# Designing a nanobody against a Streptomyces DUF3168 domain-containing protein

Target, the DUF3168 domain-containing protein: MASRVPEVIARLVALGKADPLLAGVYVSDGPEVTATSRPDWLIIGFDGDPNGDFEAAQSVVEWTDLGGTGREEEFQVTCAAATKRGDTNAPAARLRVEEIGARPEVWLRDDPTLGLPSLTAWVSGTRLVQDQTDNGVQTVLLMTVSGRAFT

Starting nanobody, numbered sequentially along the chain: QVQLQESGGGLVQAGGSLRLSCAASGNTSSLYISGWYRQAPGKERELVASITIFDFTNYADSVKGRFTISRDNAKNTVYLQMNSLKPEDTAVYYCAADTNLGLTYREFARGNPDYWGQGTQVTVSS

Computed backbone of the complex, before any changes:
């Protein structure tokens, strides 16, 4: 039984790359090892656990059908919007990551199925992390996309 | 599994420069933050510099303005450029990395990073 999570990630990445309001934002499928001078990011599909299992968002598969004839997958996909600035303007940094992070909320509000059969998803939570550094303010908005799918 | 391999250590006179390299192999796409620790004889290990996948960098006060951390995307390598070296910089330098999203500099400095290299000796003579 294959997880529906890869489809969800692929659709969210495609939406991000096509969204004109994210022009200039680096949209990626999961964490990429890329050096870049780009200040703004949207990463879709993070491994958010130090013990490092992206599949952990899929660990609740099978909860509702112990008989084994039909399956419900409950999943979580972690995403991150991030910005860095060369100054100490923390309010602007927060506004920027909220602006970037608002896009997945709009996409899922417009179509909670992402065009996929037997699936719904929504943004279930966010966590803001902000650092003031010698290189300016650095801000990350972590976002959880939760959903259910029937397979 | 990620493996980290340091290189570039050695002996240098005070005021000199060295560049350390940390080559990562394995599942490197899972890494969120990487950095350099150092441990001098008889002292506790301390975080010197860190860099995230967003190129967010941070430094310990003792090295600000002298050390620069950077990445090379094509080589999966993190660098520490060390300038204006002092005898107090003498230590074993360890590359470290962690997969935990949103980890701040302070949290990385206090924690037990997921991955460590074996270390490279830097000796600064006066």
């Amino acid at each position: 039984m294959a997880s529906r999570v890869p489809e969800v990630i692929a659709r969210l990445v495609a939406l991000g790359k096509a969204d004109p309001l994210l022009a200039g934002v680096y949209v990626s499928d999961g964490p990429e090892v890329t050096a870049t001078s780009r200040p703004d990011w949207l990463i879709i599909g993070f491994d958010g656990d130090p013990n490092g299992d992206f599949e952990a968002a899929q660990s609740v598969v099978e909860w509702t059908d112990l008989g084994g004839t039909g399956r419900e997958e409950e999943f979580q996909v972690t995403c991150a919007a991030a910005t860095k600035r060369g100054d100490t303007n923390a309010p602007a940094a927060r506004l920027r990551v909220e602006e970037i992070g608002a896009r997945p909320e709009v996409w899922l509000r417009d179509d909670p199925t992402l065009g996929l059969p037997s699936l719904t998803a929504w943004v279930s939570g966010t966590r803001l992390v902000q650092d003031q550094t010698d290189n300016g303010v650095q801000t990350v908005l972590l976002m959880t996309v939760s959903g259910r799918a029937f397979t | 599994q990620v493996q980290l391999q340091e290189s570039g250590g050695g002996l240098v006179q005070a005021g000199g420069s060295l560049r350390l390299s940390c080559a990562a192999s394995g599942n490197t796409s899972s890494l969120y933050i990487s950095g350099w620790y150092r441990q001098a004889p008889g002292k506790e290990r301390e975080l010197v510099a860190s860099i995230t996948i967003f190129d967010f960098t941070n430094y310990a006060d003792s090295v600000k303005g002298r050390f620069t951390i950077s990445r090379d995307n094509a080589k999966n390598t993190v660098y520490l450029q060390m300038n204006s070296l002092k005898p107090e910089d003498t230590a074993v330098y360890y590359c470290a990395a962690d997969t935990n999203l949103g980890l701040t500099y302070r949290e990385f400095a206090r924690g037990n990073p997921d991955y460590w290299g074996q270390g490279t000796q830097v000796t600064v003579s006066s």

All structures here are computer models, and every effect on binding is predicted from them rather than measured.

## CDR1 and the hydrophobic contacts of CDR2 and CDR3

Q: Is Ser29→Ala/Arg106→Ser in the binder positive, negative or null for affinity? Ser29 grazes target Pro31, and Arg106 has no steady contact.

A: Positive, the models predict, and this variant becomes the reference for later swaps. Ala29 rests against target Asp49, while Ser106 finds no steady partner. Either swap could be responsible.

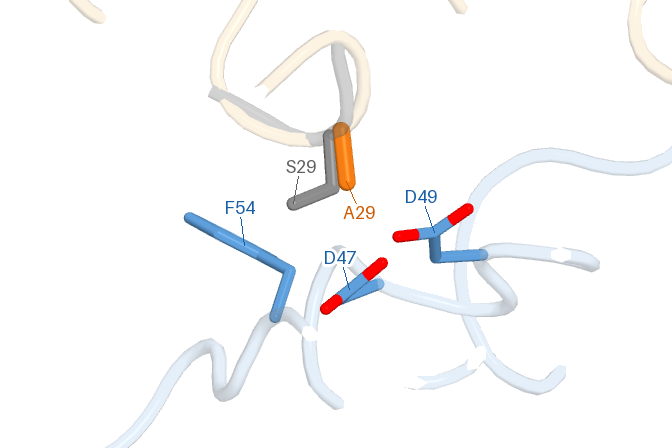
Ser29→Ala near target Asp47, Asp49 and Phe54, with the old binder laid onto the new pose, the old side chain gray, the new one orange and target residues blue. Each close-up shows one of several predicted models, with close polar atoms joined by dashes; the text counts only contacts that most of the models share.

Q: Does Ile53→Trp help or hurt? In CDR2, Ile53 lies against target Pro31, Ile43 and Phe46.

A: Neither, by prediction, so Ile53 stays. Tryptophan keeps those partners, adds target Glu32 and Trp41, and hydrogen-bonds to the Glu32 backbone. The pose shifts and trades contacts elsewhere, which may cancel any benefit of the larger ring.

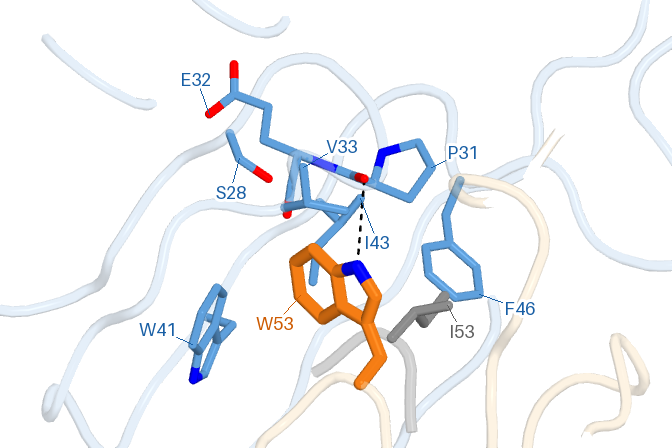
Ile53→Trp among target Pro31, Glu32, Trp41, Ile43 and Phe46.

Q: Is Phe56→Leu worth making? This CDR2 ring covers target Ala82, Thr83, Lys84 and Gln138.

A: Probably not; binding is predicted to fall sharply, and Phe56 stays. The variant cannot be placed reliably on the target. Leucine is also hydrophobic, so the site probably needs the size or flat shape of the ring.

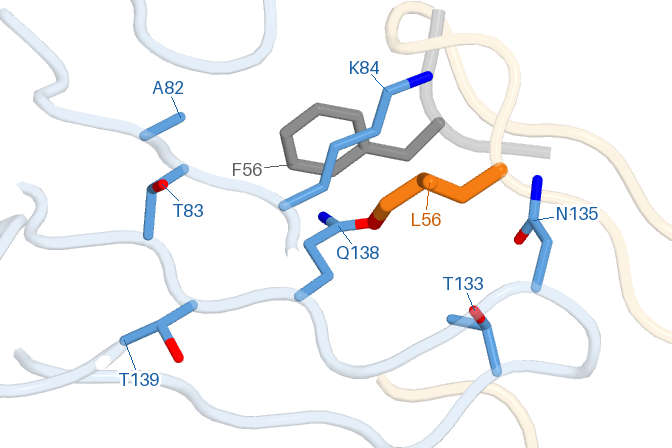
Phe56→Leu beside target Ala82, Thr83, Lys84 and Gln138.

Q: How does Ile53→Thr/Leu101→Pro/Pro113→Phe rate: positive, negative or null? Ile53 meets target Pro31, Ile43 and Phe46. In CDR3, Leu101 contacts target Phe46 and Leu142 and hydrogen-bonds through its backbone to Arg127, while Pro113 has no regular partner.

A: Strongly negative in the prediction, so nothing is kept. No dependable pose emerges. Polar threonine may suit the hydrophobic patch poorly, but the three effects cannot be separated here.

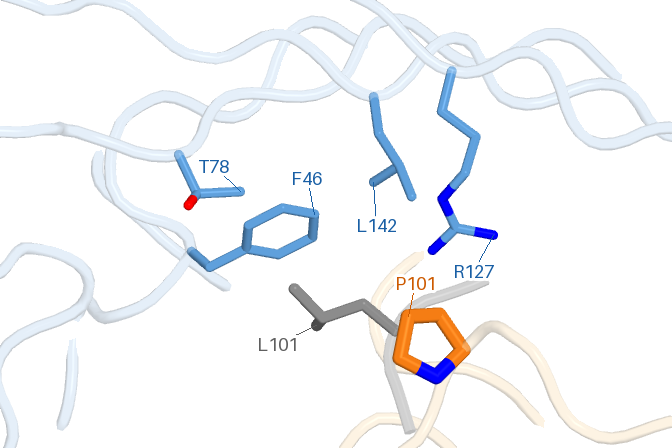
Leu101→Pro, laid onto the earlier pose, near target Phe46, Arg127 and Leu142.

Q: Does Tyr32→Lys/Thr104→Tyr/Tyr105→Asn help or hurt? Tyr32 in CDR1 brushes target Val140. In CDR3, Thr104 leans on target Asp131, to which the Tyr105 backbone hydrogen-bonds.

A: It is predicted to hurt badly, and the reference stands. Losing two native tyrosines or adding bulk at position 104 could matter, but there is no trustworthy pose to show the cause.

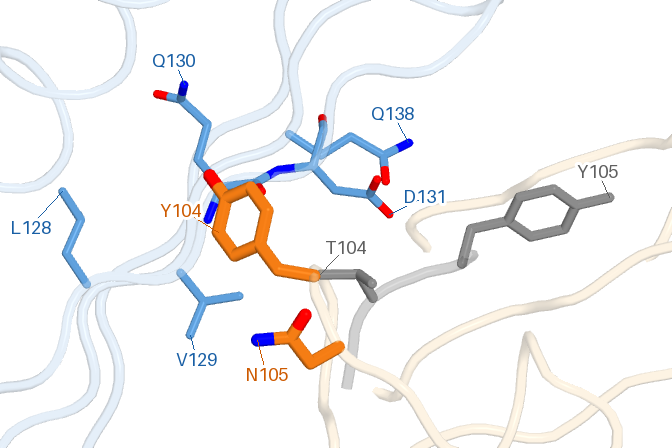
Thr104→Tyr/Tyr105→Asn, laid onto the earlier pose, near target Val129, Gln130 and Asp131.

## Polar contacts and the target's strands

Q: Is Asn27→Arg/Tyr105→Asp worth it? Asn27 in CDR1 skims target Phe54, and Tyr105 makes its backbone bond to target Asp131.

A: Probably not; weaker binding is expected, and both swaps are dropped. Arg27 only grazes target Asp53 and Glu55. Asp105 keeps the backbone bond but brings a negative charge close to target Asp131, a likely source of repulsion. Binder Ser106 gains bonds to Asp131, while binder Asn58 loses contacts with target Thr133 and Gln138.

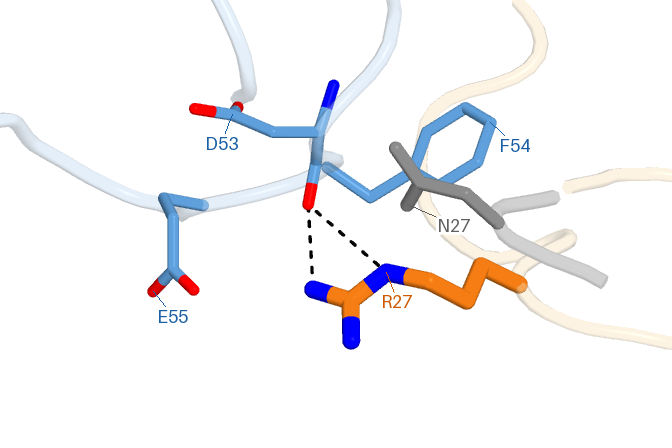
Asn27→Arg beside target Asp53, Phe54 and Glu55.

Q: Is Phe56→Leu/Thr57→Val/Asn58→Ser in CDR2 positive, negative or null? Phe56 covers target residues 82 to 84 and Gln138. The Thr57 backbone hydrogen-bonds to target Asn135, and Asn58 bonds to target Thr133 and Gln138.

A: Strongly negative for predicted affinity, so the reference holds. No reliable pose is found. Phe56→Leu had that effect alone, so this says little about the other swaps.

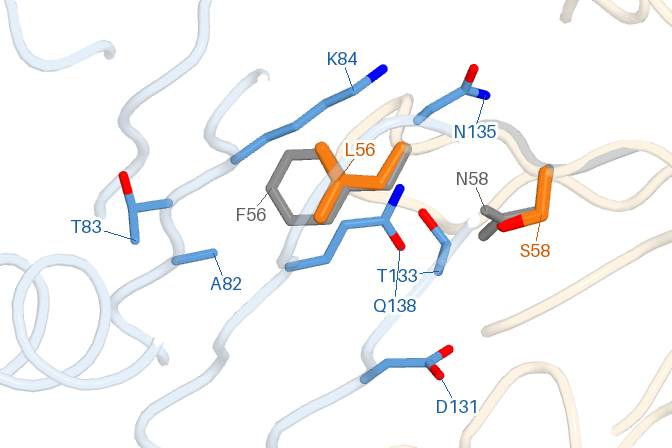
Phe56→Leu/Asn58→Ser, laid onto the earlier pose, near target Ala82, Lys84, Thr133 and Gln138.

Q: Does Phe54→Tyr/Leu101→Ala/Gly102→Arg help or hurt? Binder Phe54, in CDR2, sits among target Trp41, Ile43, Ala82 and Val140. Leu101 meets target Phe46, Arg127 and Leu142, and Gly102 brushes target Val129 and Leu142.

A: It hurts greatly in the models and is discarded. The pose is uncertain. Plausible costs include a hydroxyl in a hydrophobic site, less packing from alanine and crowding by arginine.

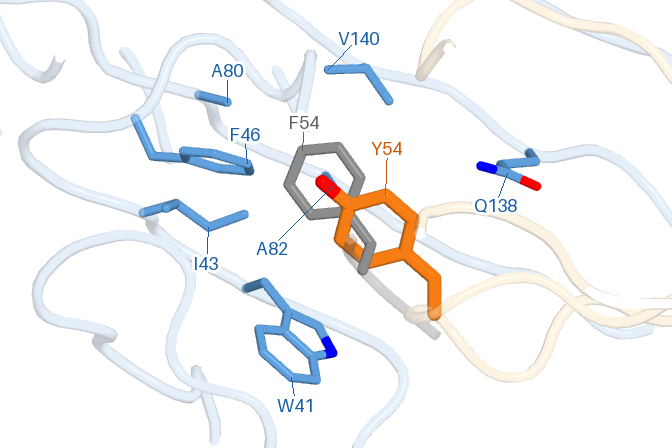
Binder Phe54→Tyr among target Trp41, Ile43, Ala82 and Val140.

Q: Is Thr57→Gln worthwhile? This CDR2 residue bonds through its backbone to target Asn135.

A: Not for binding; little change is expected, and Thr57 stays. Glutamine makes the same bond, probably because a backbone contact depends little on the side chain.

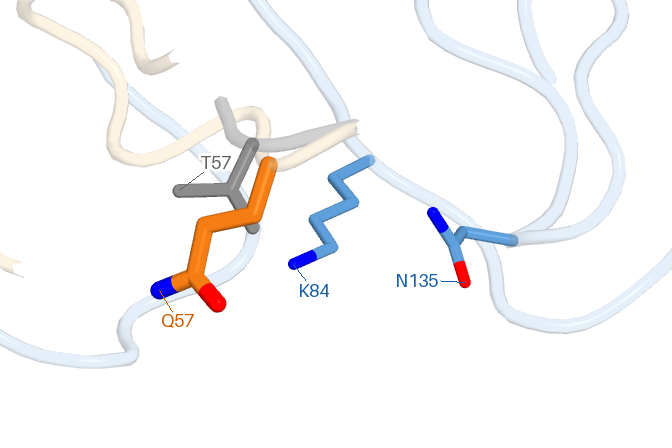
Thr57→Gln near target Lys84 and Asn135.

## The target's Pro50 loop and neighboring hydrophobic surface

Q: Is Thr28→Ile/Leu101→Pro positive, negative or null? Thr28 in CDR1 has no steady contact. Leu101 lies on target Phe46 and Leu142, with a backbone bond to Arg127.

A: Positive, by prediction, and this becomes the reference. Pro101 keeps those contacts and adds target Gly48, while Ile28 has no regular partner. Binder Ala29 and Tyr32 gain packing on target Pro31 and Phe46, respectively. Proline may stiffen CDR3 in a useful shape, though neither swap is isolated. Its presence here suggests that the earlier proline variant suffered from its other swaps.

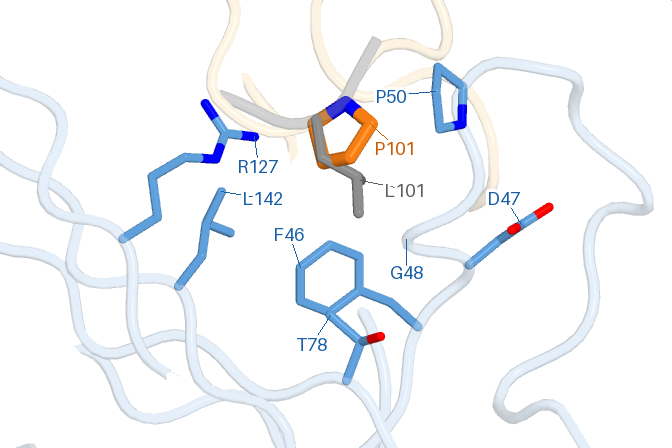
Leu101→Pro among target Phe46, Gly48, Arg127 and Leu142.

Q: Does Ser30→Thr/Phe54→Tyr/Thr99→Asp help or hurt? Ser30 in CDR1 contacts target Phe54, and Thr99 in CDR3 grazes target Pro50. Binder Phe54 nestles among target Trp41, Ile43, Ala80, Ala82 and Val140, with a backbone bond to Trp41.

A: It hurts predicted binding severely and is set aside. Tyr54 keeps the bond to Trp41 but loses its packing there. Thr30 only brushes target Pro31, Asp99 skims target Gly48 and Asp49, and Pro101 loses its bond to target Arg127. Burying a hydroxyl and placing an acid near an acidic loop could both be costly.

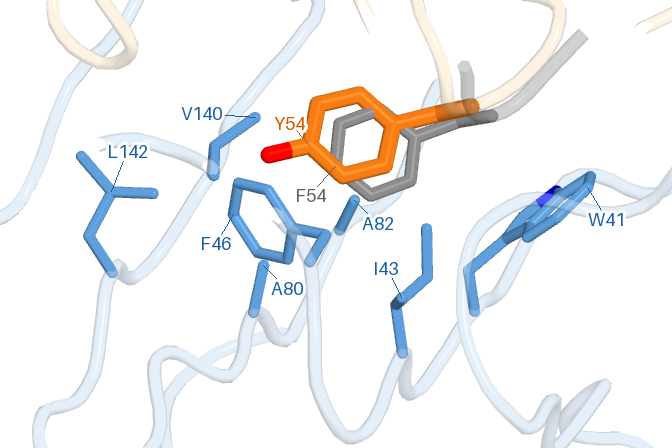
Binder Phe54→Tyr with target Trp41, Ile43, Ala80, Ala82 and Val140.

Q: Is Asp55→Gly/Thr99→Asn/Asp114→Lys worth making? Asp55 in CDR2 lightly touches target Thr34, Ala35, Trp41 and Lys84. In CDR3, Thr99 grazes target Pro50, and Asp114 has no steady partner.

A: Probably, yes. A gain in binding is predicted, and all three swaps enter the reference. Gly55 makes no lasting contact, Asn99 brushes target Asp49 and Pro50, and Lys114 just reaches Pro50. Such light contacts explain little, but shedding negative charge may suit a loop carrying target Asp47, Asp49 and Asp53.

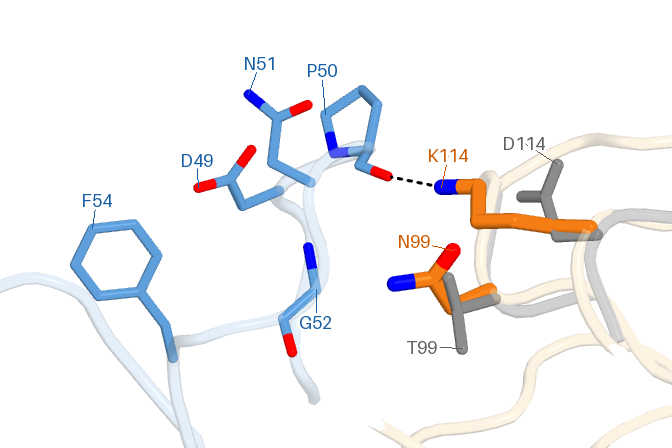
Thr99→Asn/Asp114→Lys beside target Asp49, Pro50, Asn51 and Phe54.

## The CDR2 face

Q: How does Thr52→Asn rate: positive, negative or null? Thr52 has no consistent contact with the target.

A: Positive in the prediction, so Asn52 is carried forward. It has no consistent contact either. Elsewhere, binder Asn100 gains packing on target Pro50, and binder Ala29 loses it on target Pro31. An indirect effect on loop shape is possible, but the contacts do not establish a cause.

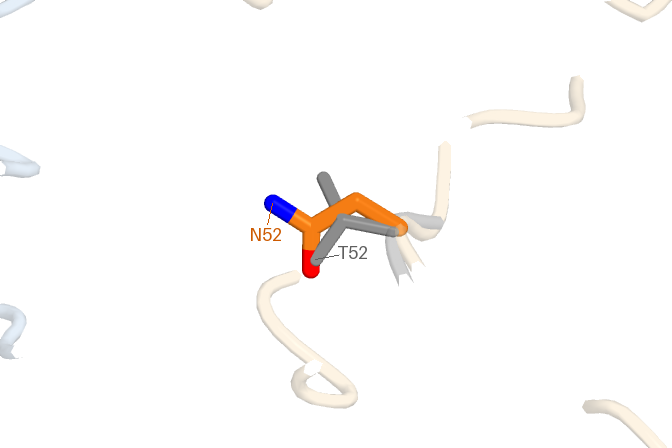
Thr52→Asn, with no target residue close enough to draw.

Q: Does Phe56→Tyr/Asn58→His help or hurt? Phe56 now contacts target Pro39, Trp41, Ala82, Thr83, Lys84 and Gln138. Asn58 hydrogen-bonds to target Thr133 and Gln138.

A: It is predicted to hurt a great deal, and neither swap is kept. Tyr56 bonds to the backbones of target Thr83 and Val137 but leaves Pro39, Trp41 and Ala82, while His58 loses asparagine's bonds. The pose shifts, adding bonds to target Asp134 but stripping contacts from binder Ile53 and Phe54. The new hydrogen bonds apparently cannot repay the disturbed packing.

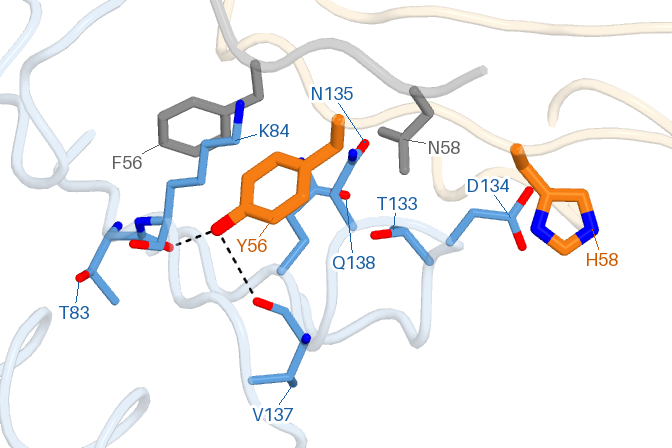
Phe56→Tyr/Asn58→His near target Thr83, Lys84, Thr133, Val137 and Gln138.

Q: Is Ile53→Thr worth it on its own? Ile53 still lies against target Pro31, Ile43 and Phe46.

A: Probably not; binding is predicted to fall, so isoleucine stays. Thr53 only skims target Pro31, Trp41 and Ile43. Since tryptophan is tolerated here, the patch seems to need hydrophobic bulk more than one exact shape.

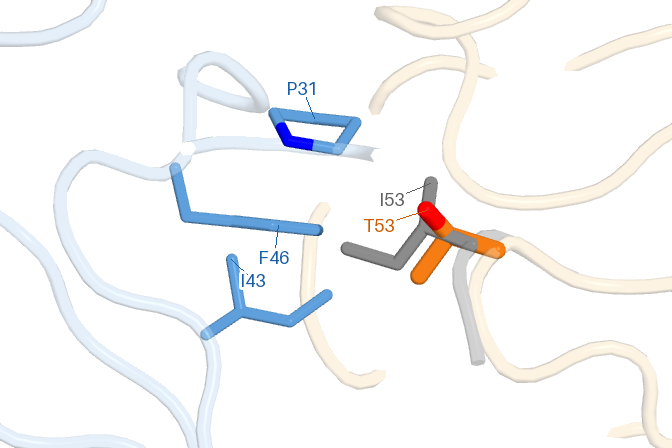
Ile53→Thr beside target Pro31, Ile43 and Phe46.

## CDR1 and the flanks of CDR3

Q: Is Leu31→Ile/Lys114→Asp positive, negative or null? Leu31 in CDR1 grazes target Phe54, and Lys114 now hydrogen-bonds to the backbone of target Pro50.

A: Negative, the models predict, and the reference is unchanged. Neither new residue holds a contact. Binder Ser30 gains packing on target Asp47, and binder Asn99 replaces Asn100 against target Pro50. Aspartate cannot donate lysine's hydrogen bond and may be repelled by the acidic loop, although Ile31 could also contribute.

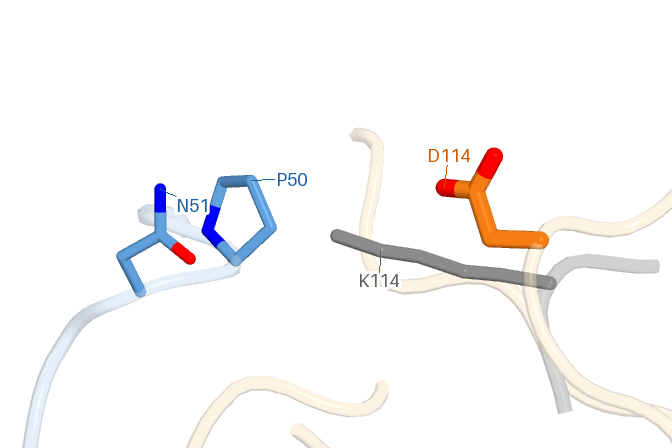
Lys114→Asp near target Pro50 and Asn51.

Q: Does Asn100→His/Ser106→Gly/Tyr115→Leu in CDR3 help or hurt? Asn100 rests on target Pro50 and Tyr115 on target Phe54. Ser106 now bonds to target Asp131 through both backbone and side chain.

A: It hurts predicted binding and is not kept. His100 and Leu115 retain those partners, but Gly106 lets go of Asp131. Binder Asn52 gains a bond to target Gln138, while binder Phe54 and Phe56 lose contacts around target Trp41. Losing serine's bonds is a plausible cause, though it is not isolated.

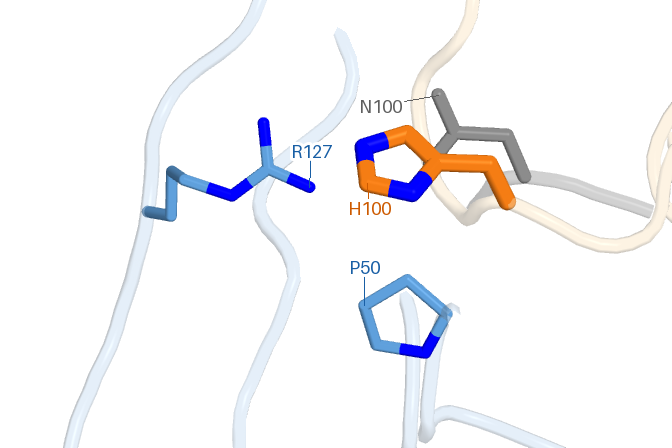
Asn100→His near target Pro50 and Arg127.

## The whole interface

The best design is the reference established by Thr52→Asn. It carries Thr28→Ile/Ser29→Ala/Thr52→Asn/Asp55→Gly/Thr99→Asn/Leu101→Pro/Arg106→Ser/Asp114→Lys, has a confidently modelled interface and is predicted to bind far better than the start.

Its sequence: QVQLQESGGGLVQAGGSLRLSCAASGNIASLYISGWYRQAPGKERELVASINIFGFTNYADSVKGRFTISRDNAKNTVYLQMNSLKPEDTAVYYCAADNNPGLTYSEFARGNPKYWGQGTQVTVSS

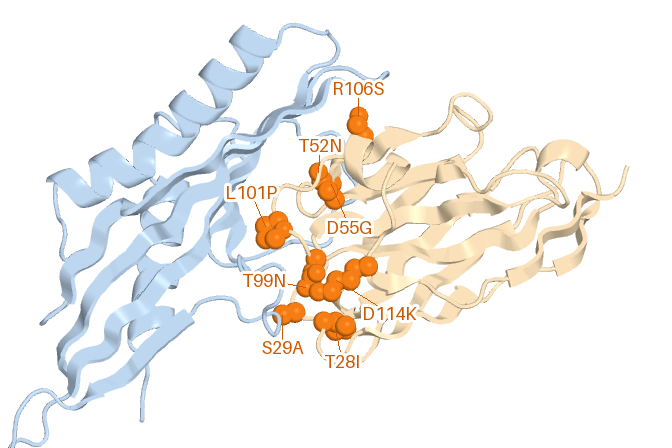
The whole final complex, with the target pale blue, the binder pale orange and side chains that differ from the start as orange spheres.

The predictions favor a hydrophobic CDR2 core. Binder position 53 needs a sizeable nonpolar side chain against target Pro31, Ile43 and Phe46. Phenylalanine is preferred at binder positions 54 and 56, over the strands around target Trp41 and Ala82, with binder Asn58 alongside bonding to target Thr133 and Gln138.

In CDR3, the favored design sets Pro101 against target Gly48, Pro50 and Leu142, Ser106 at target Asp131, and Lys114 at the Pro50 backbone. Each arrived with other swaps, so its individual value is inferred. Binder Tyr115, Asn99 and CDR1 residues gather around target Phe54. Binder Asn52 improves the prediction alone, despite having no steady target contact.

The predictions argue against threonine at binder position 53 and leucine at 56. Less directly, combined swaps warn against tyrosine at 54 or 56, glycine at 106, and aspartate at 99, 105 or 114, near the target's own acidic residues.